# Fitting an antibody to STN1

The starting design is an antibody Fv that sits across a helical patch of CST complex subunit STN1, from asterids, and reaches the neighbouring strands.

Target: MPLSRAEALGVVASRELKPDKFLKFIIDDGTGCITCILWLNQLHSPYFSRRNPSDVRLIANMATSFASQIQLGVVVRVRGRITAYRGPLQITVSDVVVERDPNVEILHWLECIKLAHFPD

Starting design: VH: QVHLVQSGAEVKEPGSSVTVSCKASGGTLRNSIISWVRQAPGQGLEWMGGIAPIIGKTTSAQRFQGRVTFTADESTTTVYMDLSSLRSDDTAVYYCARISLRFSEYDPEPYYTPFDSWGQGTLVTVSS VL: EIVMTQSPATLSLSSGERATLSCRASRSINDFLAWYQQKPGQAPRLLIYDASNLETGFSARFAGSGSGTEFTLTISSLQSEDSAIYYCQQDYNLKGLTFGQGTKVEIK

Predicted complex (target, then binder):
Amino acid sequence: MPLSRAEALGVVASRELKPDKFLKFIIDDGTGCITCILWLNQLHSPYFSRRNPSDVRLIANMATSFASQIQLGVVVRVRGRITAYRGPLQITVSDVVVERDPNVEILHWLECIKLAHFPD
Amino acid sequence: QVHLVQSGAEVKEPGSSVTVSCKASGGTLRNSIISWVRQAPGQGLEWMGGIAPIIGKTTSAQRFQGRVTFTADESTTTVYMDLSSLRSDDTAVYYCARISLRFSEYDPEPYYTPFDSWGQGTLVTVSS
Amino acid sequence: EIVMTQSPATLSLSSGERATLSCRASRSINDFLAWYQQKPGQAPRLLIYDASNLETGFSARFAGSGSGTEFTLTISSLQSEDSAIYYCQQDYNLKGLTFGQGTKVEIK
Repeated sequence: MPLSRAEALGVVASRELKPDKFLKFIIDDGTGCITCILWLNQLHSPYFSRRNPSDVRLIANMATSFASQIQLGVVVRVRGRITAYRGPLQITVSDVVVERDPNVEILHWLECIKLAHFPD
Repeated sequence: QVHLVQSGAEVKEPGSSVTVSCKASGGTLRNSIISWVRQAPGQGLEWMGGIAPIIGKTTSAQRFQGRVTFTADESTTTVYMDLSSLRSDDTAVYYCARISLRFSEYDPEPYYTPFDSWGQGTLVTVSS
Repeated sequence: EIVMTQSPATLSLSSGERATLSCRASRSINDFLAWYQQKPGQAPRLLIYDASNLETGFSARFAGSGSGTEFTLTISSLQSEDSAIYYCQQDYNLKGLTFGQGTKVEIK
């Protein structure tokens, strides 16, 4: 099944952290809930296996600290690919931004209304 | 999109210090290592060191140890390079450049790219 | 410190010719090698990462190859907009990044 890219903005309604594996979280965008997964497996990555362990630990610590900002009640903007990992569809995250400006949430709603009239 | 915007050109006297700022426009630097690279007139690129703001880790190239300091503001939207005890051979354009930690969309394979974003450069001139 | 050595210092070719730029590392860096393009008055731009991955926004005329200590950047058909200085850079050691001295590519 072809999967498309997605962008979503919403409040983190739940989260599950598996250290060195993933952060799974649900965002509530006012119309529904969207499941997201952010992979945290740098220590086990084949891409990083060719690199020295201290640099990989640095990168893993950064990723873990980045993921720790995604807490219950925080507004986040998520970009990624819609995937079907282990069941229902979810966003495999490629980018996350923590949004603190309440106007960002309003602007996102206006963009969603615009996209609903002109689907890509 | 995150764009890196640096502070303006400076003219300094020998023995003084300079601070160059590098601000993320349209985002934060939480997923980044911000490095500083300088280029003397007509010369190549020289890495000076950098900072991983999210964890507060800094690294300085050996030739700048004791003279360079890297800091970030609390919001991690601006990083700073302080270079002290300036001398005439410190005259250069100073760039900030970003290494971003990236997450794979297609499988759980994280990666990064080196220096995928550069500031516009800041000319620091040290007069004799 | 990992020393990166580029050759030649200057490469003068006619439009349409194949350009070959070399970069040598003083020790193995596996494939953790990047190439940057810098035009006068501009910041460098990332061109190639991980030795062979072309960055978005560059023509497929650019290709990187190599591993270990020997690396090559090839421009298959040189165009006027390719006149620039090209730098290689290892990111094998994130606590000690180093650049080559650059290769200037110019059109006769």

Numbering runs sequentially along each chain. Heavy-chain CDR-H1 and CDR-H2 gather around target Met62, CDR-H3 spans helices and strands, and the light chain meets target Arg50, Arg51 and Asp55. All structures and binding effects here are computed, not measured. Each candidate is built from and compared with the template, the best design so far.

## The polar rim

What happens with heavy-chain R30S and E105D plus light-chain D91N and Y92E? Heavy-chain Arg30 touches target Phe66 and Gln69, while Glu105 pairs with target Arg5. Light-chain Asp91 makes a backbone hydrogen bond to target Arg51, which Tyr92 only grazes.

Result: predicted binding is improved, and this becomes the template. Heavy-chain Ser30 keeps target Phe66, Asp105 hydrogen-bonds to target Asn41, and light-chain Asn91 adds a side-chain bond to target Arg51. No single replacement can take the credit.

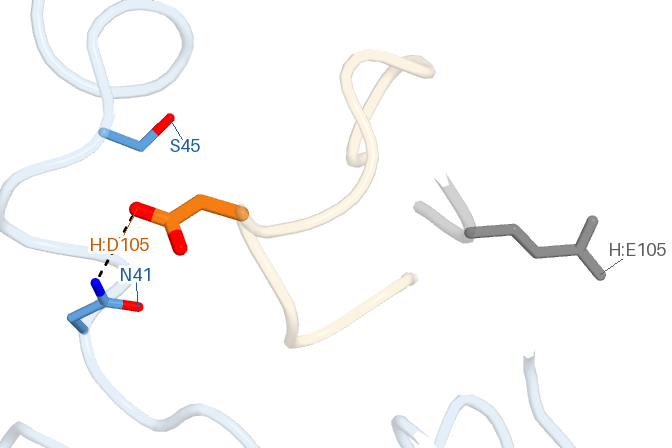
Heavy-chain E105D, with the old side chain in gray overlaid on the new pose, the new one in orange, and target Asn41 and Ser45 in blue. Each close-up shows one of several predicted models, with close polar atoms joined by dashes; the description keeps to bonds found in a majority of the models.

What about heavy-chain K57R and Y106H? Lys57 rests on target Leu58, and Tyr106 has no steady partner.

Result: predicted binding is essentially unchanged, so the template stays. Arg57 keeps the same charge and contact, while His106 merely brushes target Arg81.

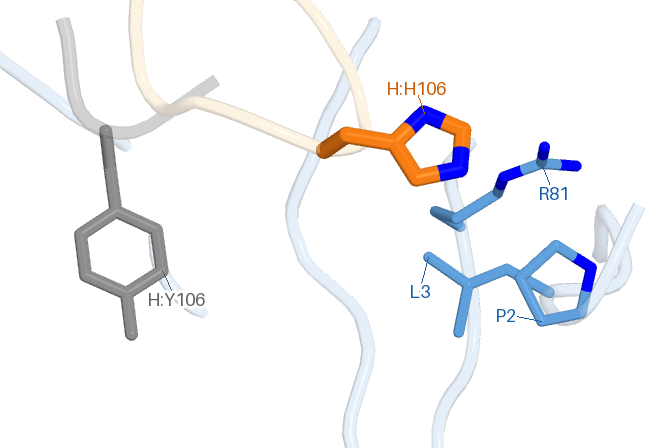
Heavy-chain Y106H, overlaid on the new pose, with target Pro2, Leu3 and Arg81.

## Around the target's Met62

How do heavy-chain L101I and light-chain F32D fare? Leu101 lies against target Ile59 and Met62, and Phe32 against target Tyr47, Arg50 and Arg51.

Result: predicted binding is reduced. Ile101 keeps its partners, and Asp32 forms salt bridges with those arginines. Charge pairing may not repay the lost aromatic packing here, though isoleucine's different branching could also contribute.

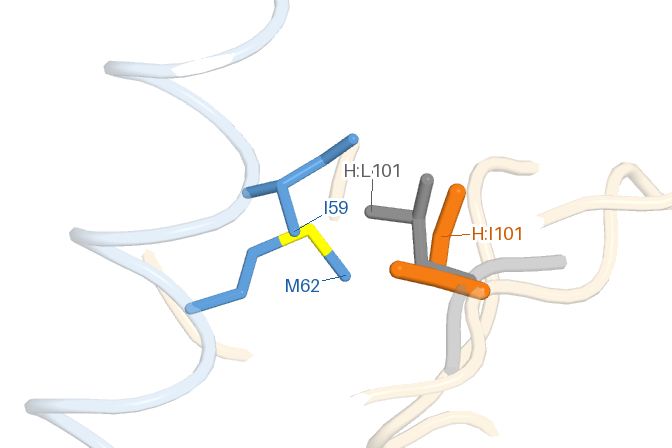
Heavy-chain L101I beside target Ile59 and Met62.

What follows from heavy-chain S32W and I54V? Ser32 hardly reaches target Met62, whereas Ile54 covers target Met62, Ser65 and Phe66.

Result: the pair reduces predicted binding. Val54 retains only target Met62, and Trp32 gains no real contact. The shorter valine probably leaves the helix less well covered, although the bulky tryptophan may carry its own cost.

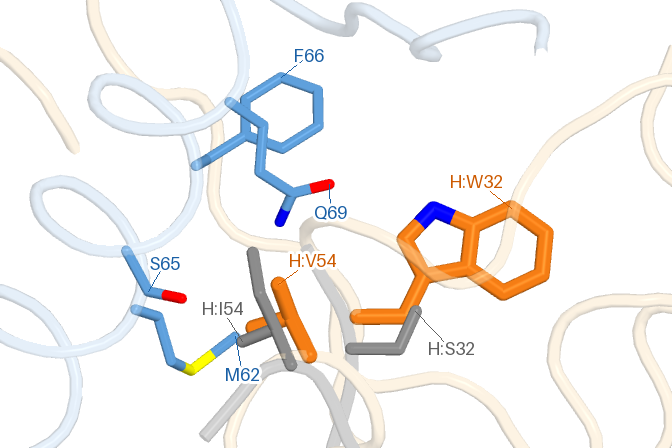
Heavy-chain I54V and S32W with target Met62, Ser65, Phe66 and Gln69.

And heavy-chain S32N with Y106P? Ser32 skims target Met62, and Tyr106 lacks a lasting contact.

Result: predicted binding is about the same, and neither is kept. Asn32 grazes target Met62 and Asp95, and Pro106 grazes target Tyr85, suggesting that both remain peripheral.

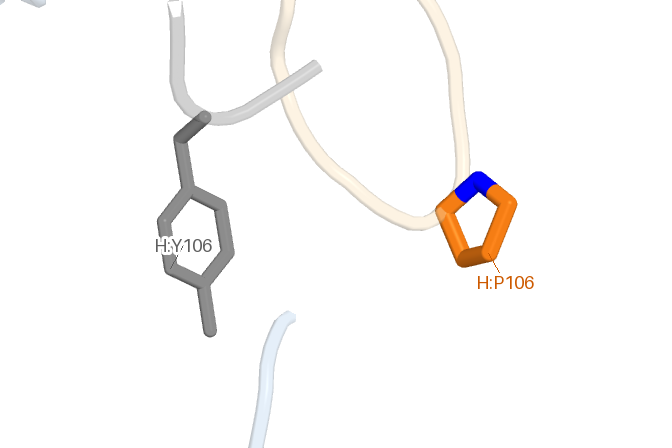
Heavy-chain Y106P, overlaid on the new pose, with no target residue close enough to draw.

## Where CDR-H3 meets the light chain

What do heavy-chain Y112I and light-chain E92Y do? Tyr112 leans on target Arg51, while Glu92 makes only glancing contact with target Arg51, Asn52 and Asp55.

Result: predicted binding is improved, and both replacements enter the template. Ile112 contacts target Arg51 and Ile59, and its backbone bonds to target Tyr47. The restored Tyr92 settles against target Arg51 and Asn52. The pose shifts, bringing heavy-chain Leu101 onto target Ala63 and heavy-chain Phe103 onto target Leu38 and Ser94, so the gain may reflect better overall seating.

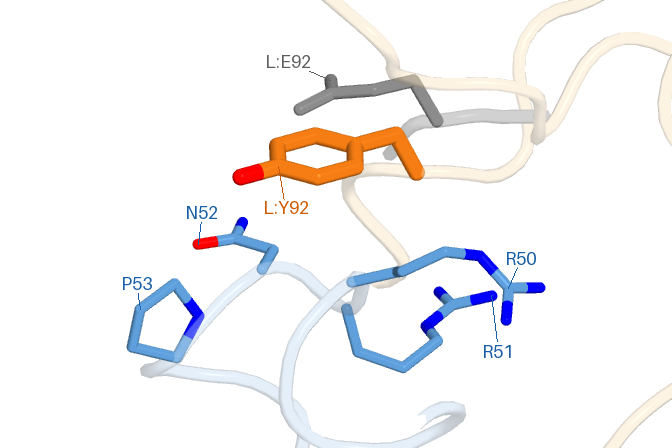
Light-chain E92Y with target Arg50, Arg51, Asn52 and Pro53.

How does light-chain K95Q compare? Lys95 forms a salt bridge with target Asp55 and bonds to the backbone of target Ser54.

Result: with predicted binding essentially unchanged, lysine stays. Gln95 hydrogen-bonds to target Asp55, so a neutral polar partner seems sufficient.

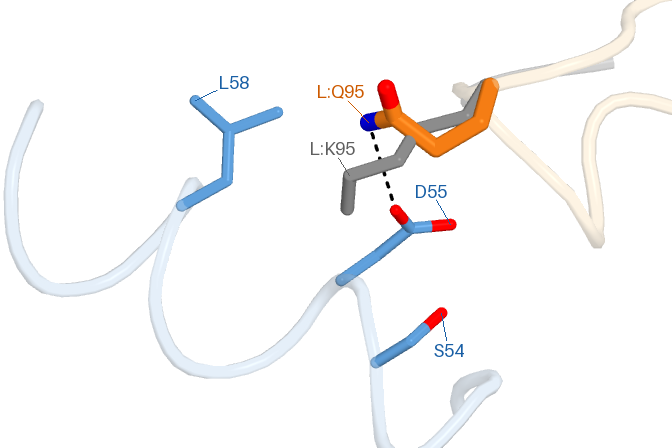
Light-chain K95Q near target Ser54, Asp55 and Leu58.

What comes of heavy-chain S32Y and P110F with light-chain F32D and N91Q? Heavy-chain Ser32 skims target Met62, and Pro110 nestles among target Leu40, Asn41, Phe48 and Ala63. Light-chain Phe32 covers target Tyr47, Arg50 and Arg51, and the Asn91 backbone bonds to target Arg51.

Result: predicted binding holds level, and the template stands. Phe110 reaches target Ile59 and Ala60, and light-chain Asp32 pairs with target Arg51, but light-chain positions 91 and 92 lose their backbone bonds. Gains and losses may cancel.

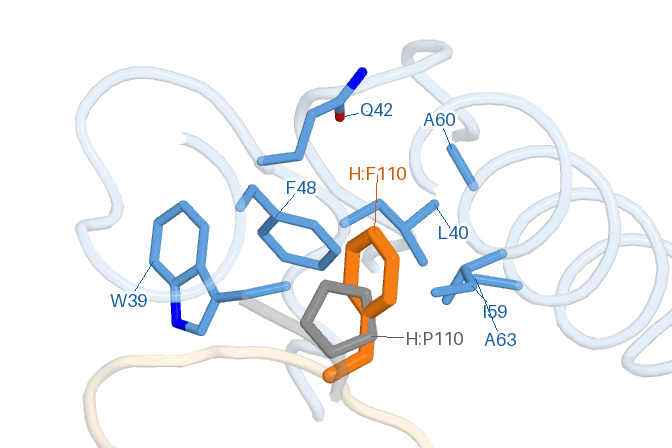
Heavy-chain P110F among target Leu40, Phe48, Ile59, Ala60 and Ala63.

What is the effect of heavy-chain P108T? Pro108 sits against target Trp39.

Result: predicted binding is effectively unchanged, and proline remains. Thr108 keeps that contact and hydrogen-bonds to target Asn41, perhaps only replacing bonds otherwise made with water.

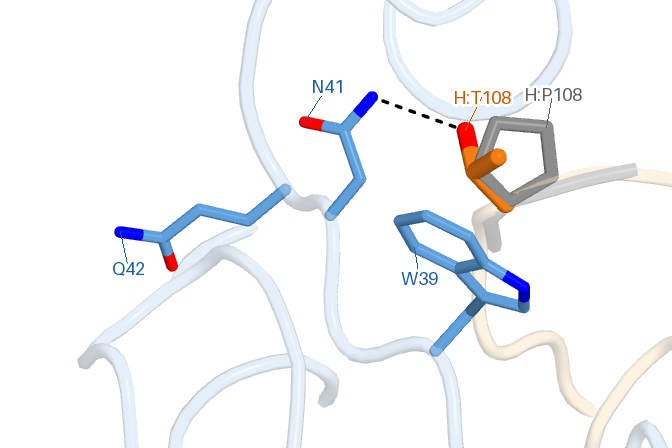
Heavy-chain P108T with target Trp39, Asn41 and Gln42.

What about light-chain L94I? Leu94 touches target Asp55, Leu58 and Ile59, with a backbone bond to the aspartate.

Result: predicted binding stays about the same, so leucine is retained. Ile94 preserves the backbone bond but loses target Ile59, and light-chain Lys95 loses its salt bridge. This edge appears forgiving.

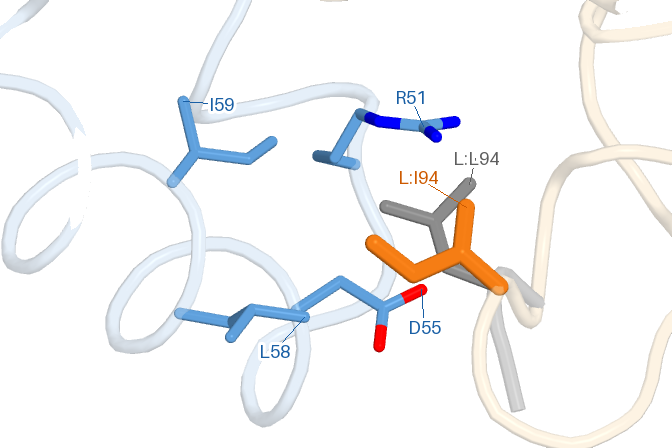
Light-chain L94I with target Arg51, Asp55, Leu58 and Ile59.

## Between the helices and the strands

How do heavy-chain L101F, F103E, D105E and E109G work together? Leu101 touches target Met62 and Ala63, and Phe103 touches target Leu38, Ala63, Phe66 and Ser94. Asp105 engages target Arg5, Arg81, Thr92 and Ser94, while Glu109 bonds to target Ser45 and the Tyr47 backbone.

Result: predicted binding is roughly unchanged, and none is carried forward. Phe101 meets target Ile59 and Met62, Glu103 meets target Arg81 and Thr92, and Glu105 and Gly109 scarcely engage. New contacts from heavy-chain Gly26 and Thr28 to target Arg79, Asp95 and Val97 may compensate, but individual effects cannot be separated.

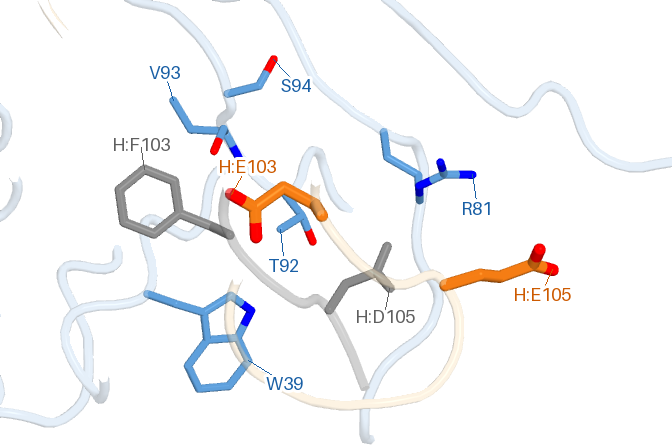
Heavy-chain F103E and D105E, overlaid on the new pose, with target Trp39, Arg81, Thr92 and Ser94.

What does heavy-chain S30G do? Ser30 rests against target Phe66.

Result: predicted binding shows no clear change, and serine stays. Gly30 only brushes target Phe66 and Gln69, suggesting that the serine side chain contributes little.

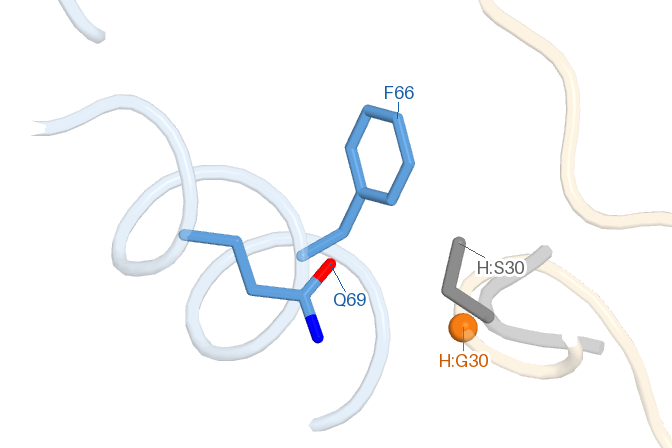
Heavy-chain S30G near target Phe66 and Gln69.

And heavy-chain F103H alone? Phe103 bridges target Leu38 and Ser94 on the strands and Ala63 and Phe66 on the helix.

Result: predicted binding is about level, leaving the template as it is. The pose shifts, with His103 lying against target Trp39 and bonding to target Asn41. The more polar ring apparently finds a comparable arrangement.

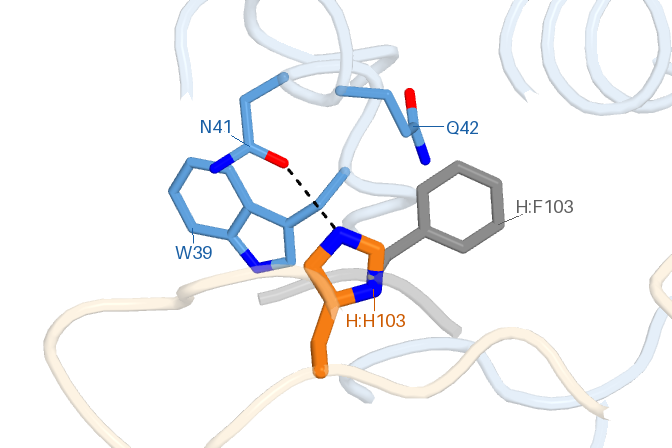
Heavy-chain F103H, overlaid on the new pose, with target Trp39, Asn41 and Gln42.

How does heavy-chain E109G fare by itself? Glu109 lies against target Tyr47, hydrogen-bonding to its backbone and to target Ser45.

Result: predicted binding is improved, and Gly109 joins the template. It hardly touches target Trp39 and Asn41, but heavy-chain Asp105 gains contact with target Gly80, and heavy-chain Pro108 with target Thr92. Glycine may let the loop settle onto the strands, or avoid the cost of partly burying a charge.

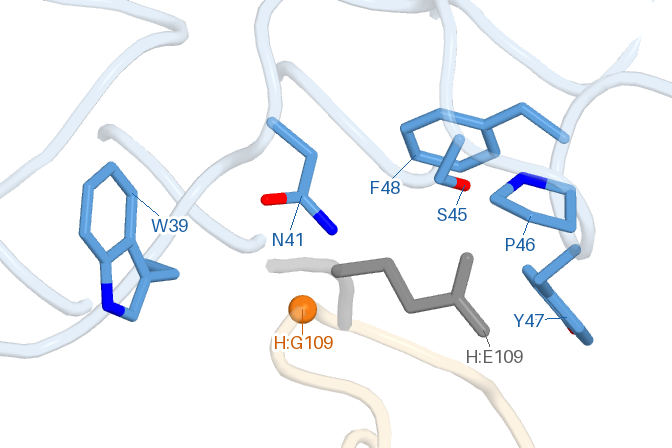
Heavy-chain E109G with target Trp39, Asn41, Ser45 and Tyr47.

## The target's Arg51 and the helical face

What happens with light-chain N91L? Asn91 bonds to target Arg51 through its backbone.

Result: predicted binding is essentially unchanged, and asparagine stays. Leu91 keeps that bond, which may explain the tolerance, although light-chain Tyr92 loses its packing against target Arg51 and Asn52.

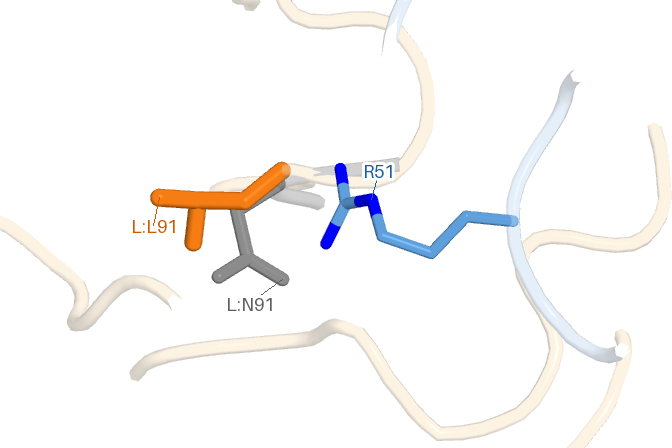
Light-chain N91L beside target Arg51.

What about heavy-chain A52G and L101D with light-chain N91T and Y92H? Ala52 touches target Met62, and Leu101 touches target Met62 and Ala63. Asn91 and Tyr92 make backbone bonds to target Arg51, with Tyr92 also covering target Asn52.

Result: predicted binding is greatly reduced, and the candidate is dropped. It cannot be placed reliably on the target, so no new contacts explain the loss. Putting charged Asp101 against a nonpolar patch is a plausible cause, but any of the replacements could contribute.

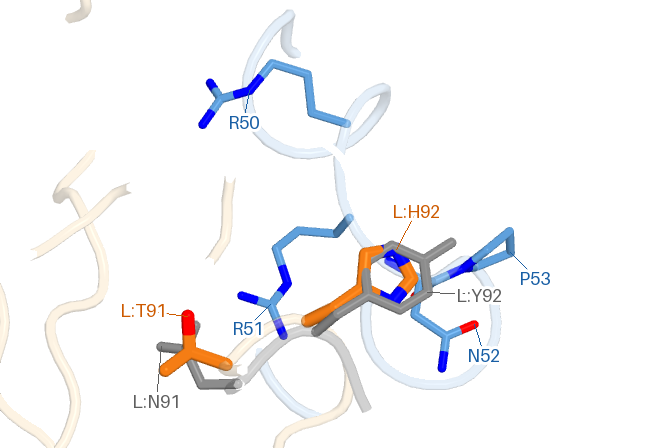
Light-chain Y92H and N91T, laid onto the template's pose, with target Arg50, Arg51, Asn52 and Pro53.

## What this STN1 surface wants

The best design carries heavy-chain R30S, E105D, E109G and Y112I with light-chain D91N. Its predicted binding is greatly improved over the start, and its interface is modelled with confidence.

Final design: VH: QVHLVQSGAEVKEPGSSVTVSCKASGGTLSNSIISWVRQAPGQGLEWMGGIAPIIGKTTSAQRFQGRVTFTADESTTTVYMDLSSLRSDDTAVYYCARISLRFSDYDPGPYITPFDSWGQGTLVTVSS VL: EIVMTQSPATLSLSSGERATLSCRASRSINDFLAWYQQKPGQAPRLLIYDASNLETGFSARFAGSGSGTEFTLTISSLQSEDSAIYYCQQNYNLKGLTFGQGTKVEIK

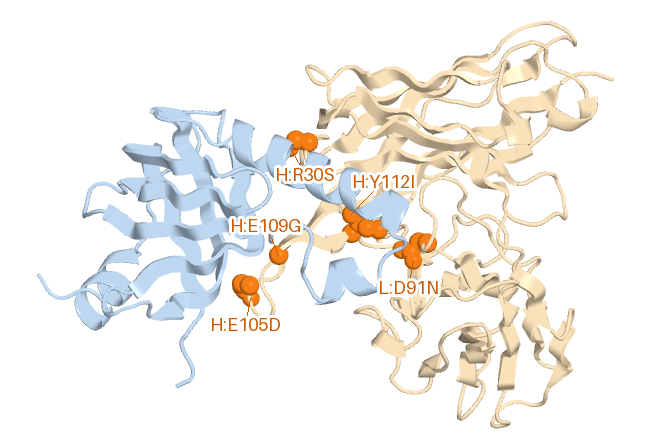
The whole final complex, with the target pale blue, the binder pale orange and side chains that differ from the start as orange spheres.

The predictions favor nonpolar cover for the target helix from Ile59 to Phe66, supplied by heavy-chain Ile33, Ala52, Ile54, Ile55, Leu101, Phe103 and Ile112. Toward the strands, the favored design sets a short acid, heavy-chain Asp105, against target Arg5 and Arg81. Glycine at heavy-chain 109 is the only gain traced to a single replacement.

Around target Arg50 and Arg51, the predictions favor aromatic packing from light-chain Phe32 and Tyr92, supported by acidic light-chain Asp31 and CDR-L3 backbone bonds. Target Asp55 accepts either lysine or glutamine at light-chain 95, and heavy-chain 30, 103 and 108 and light-chain 91 and 94 also allow some variety.

They argue against trimming side chains around target Met62 or placing an acid at heavy-chain 101, and for caution in removing the light-chain aromatics, though each warning rests on combined replacements. Extra hydrogen bonds and salt bridges do not reliably improve predicted binding; how the loops sit on the surface appears to matter more.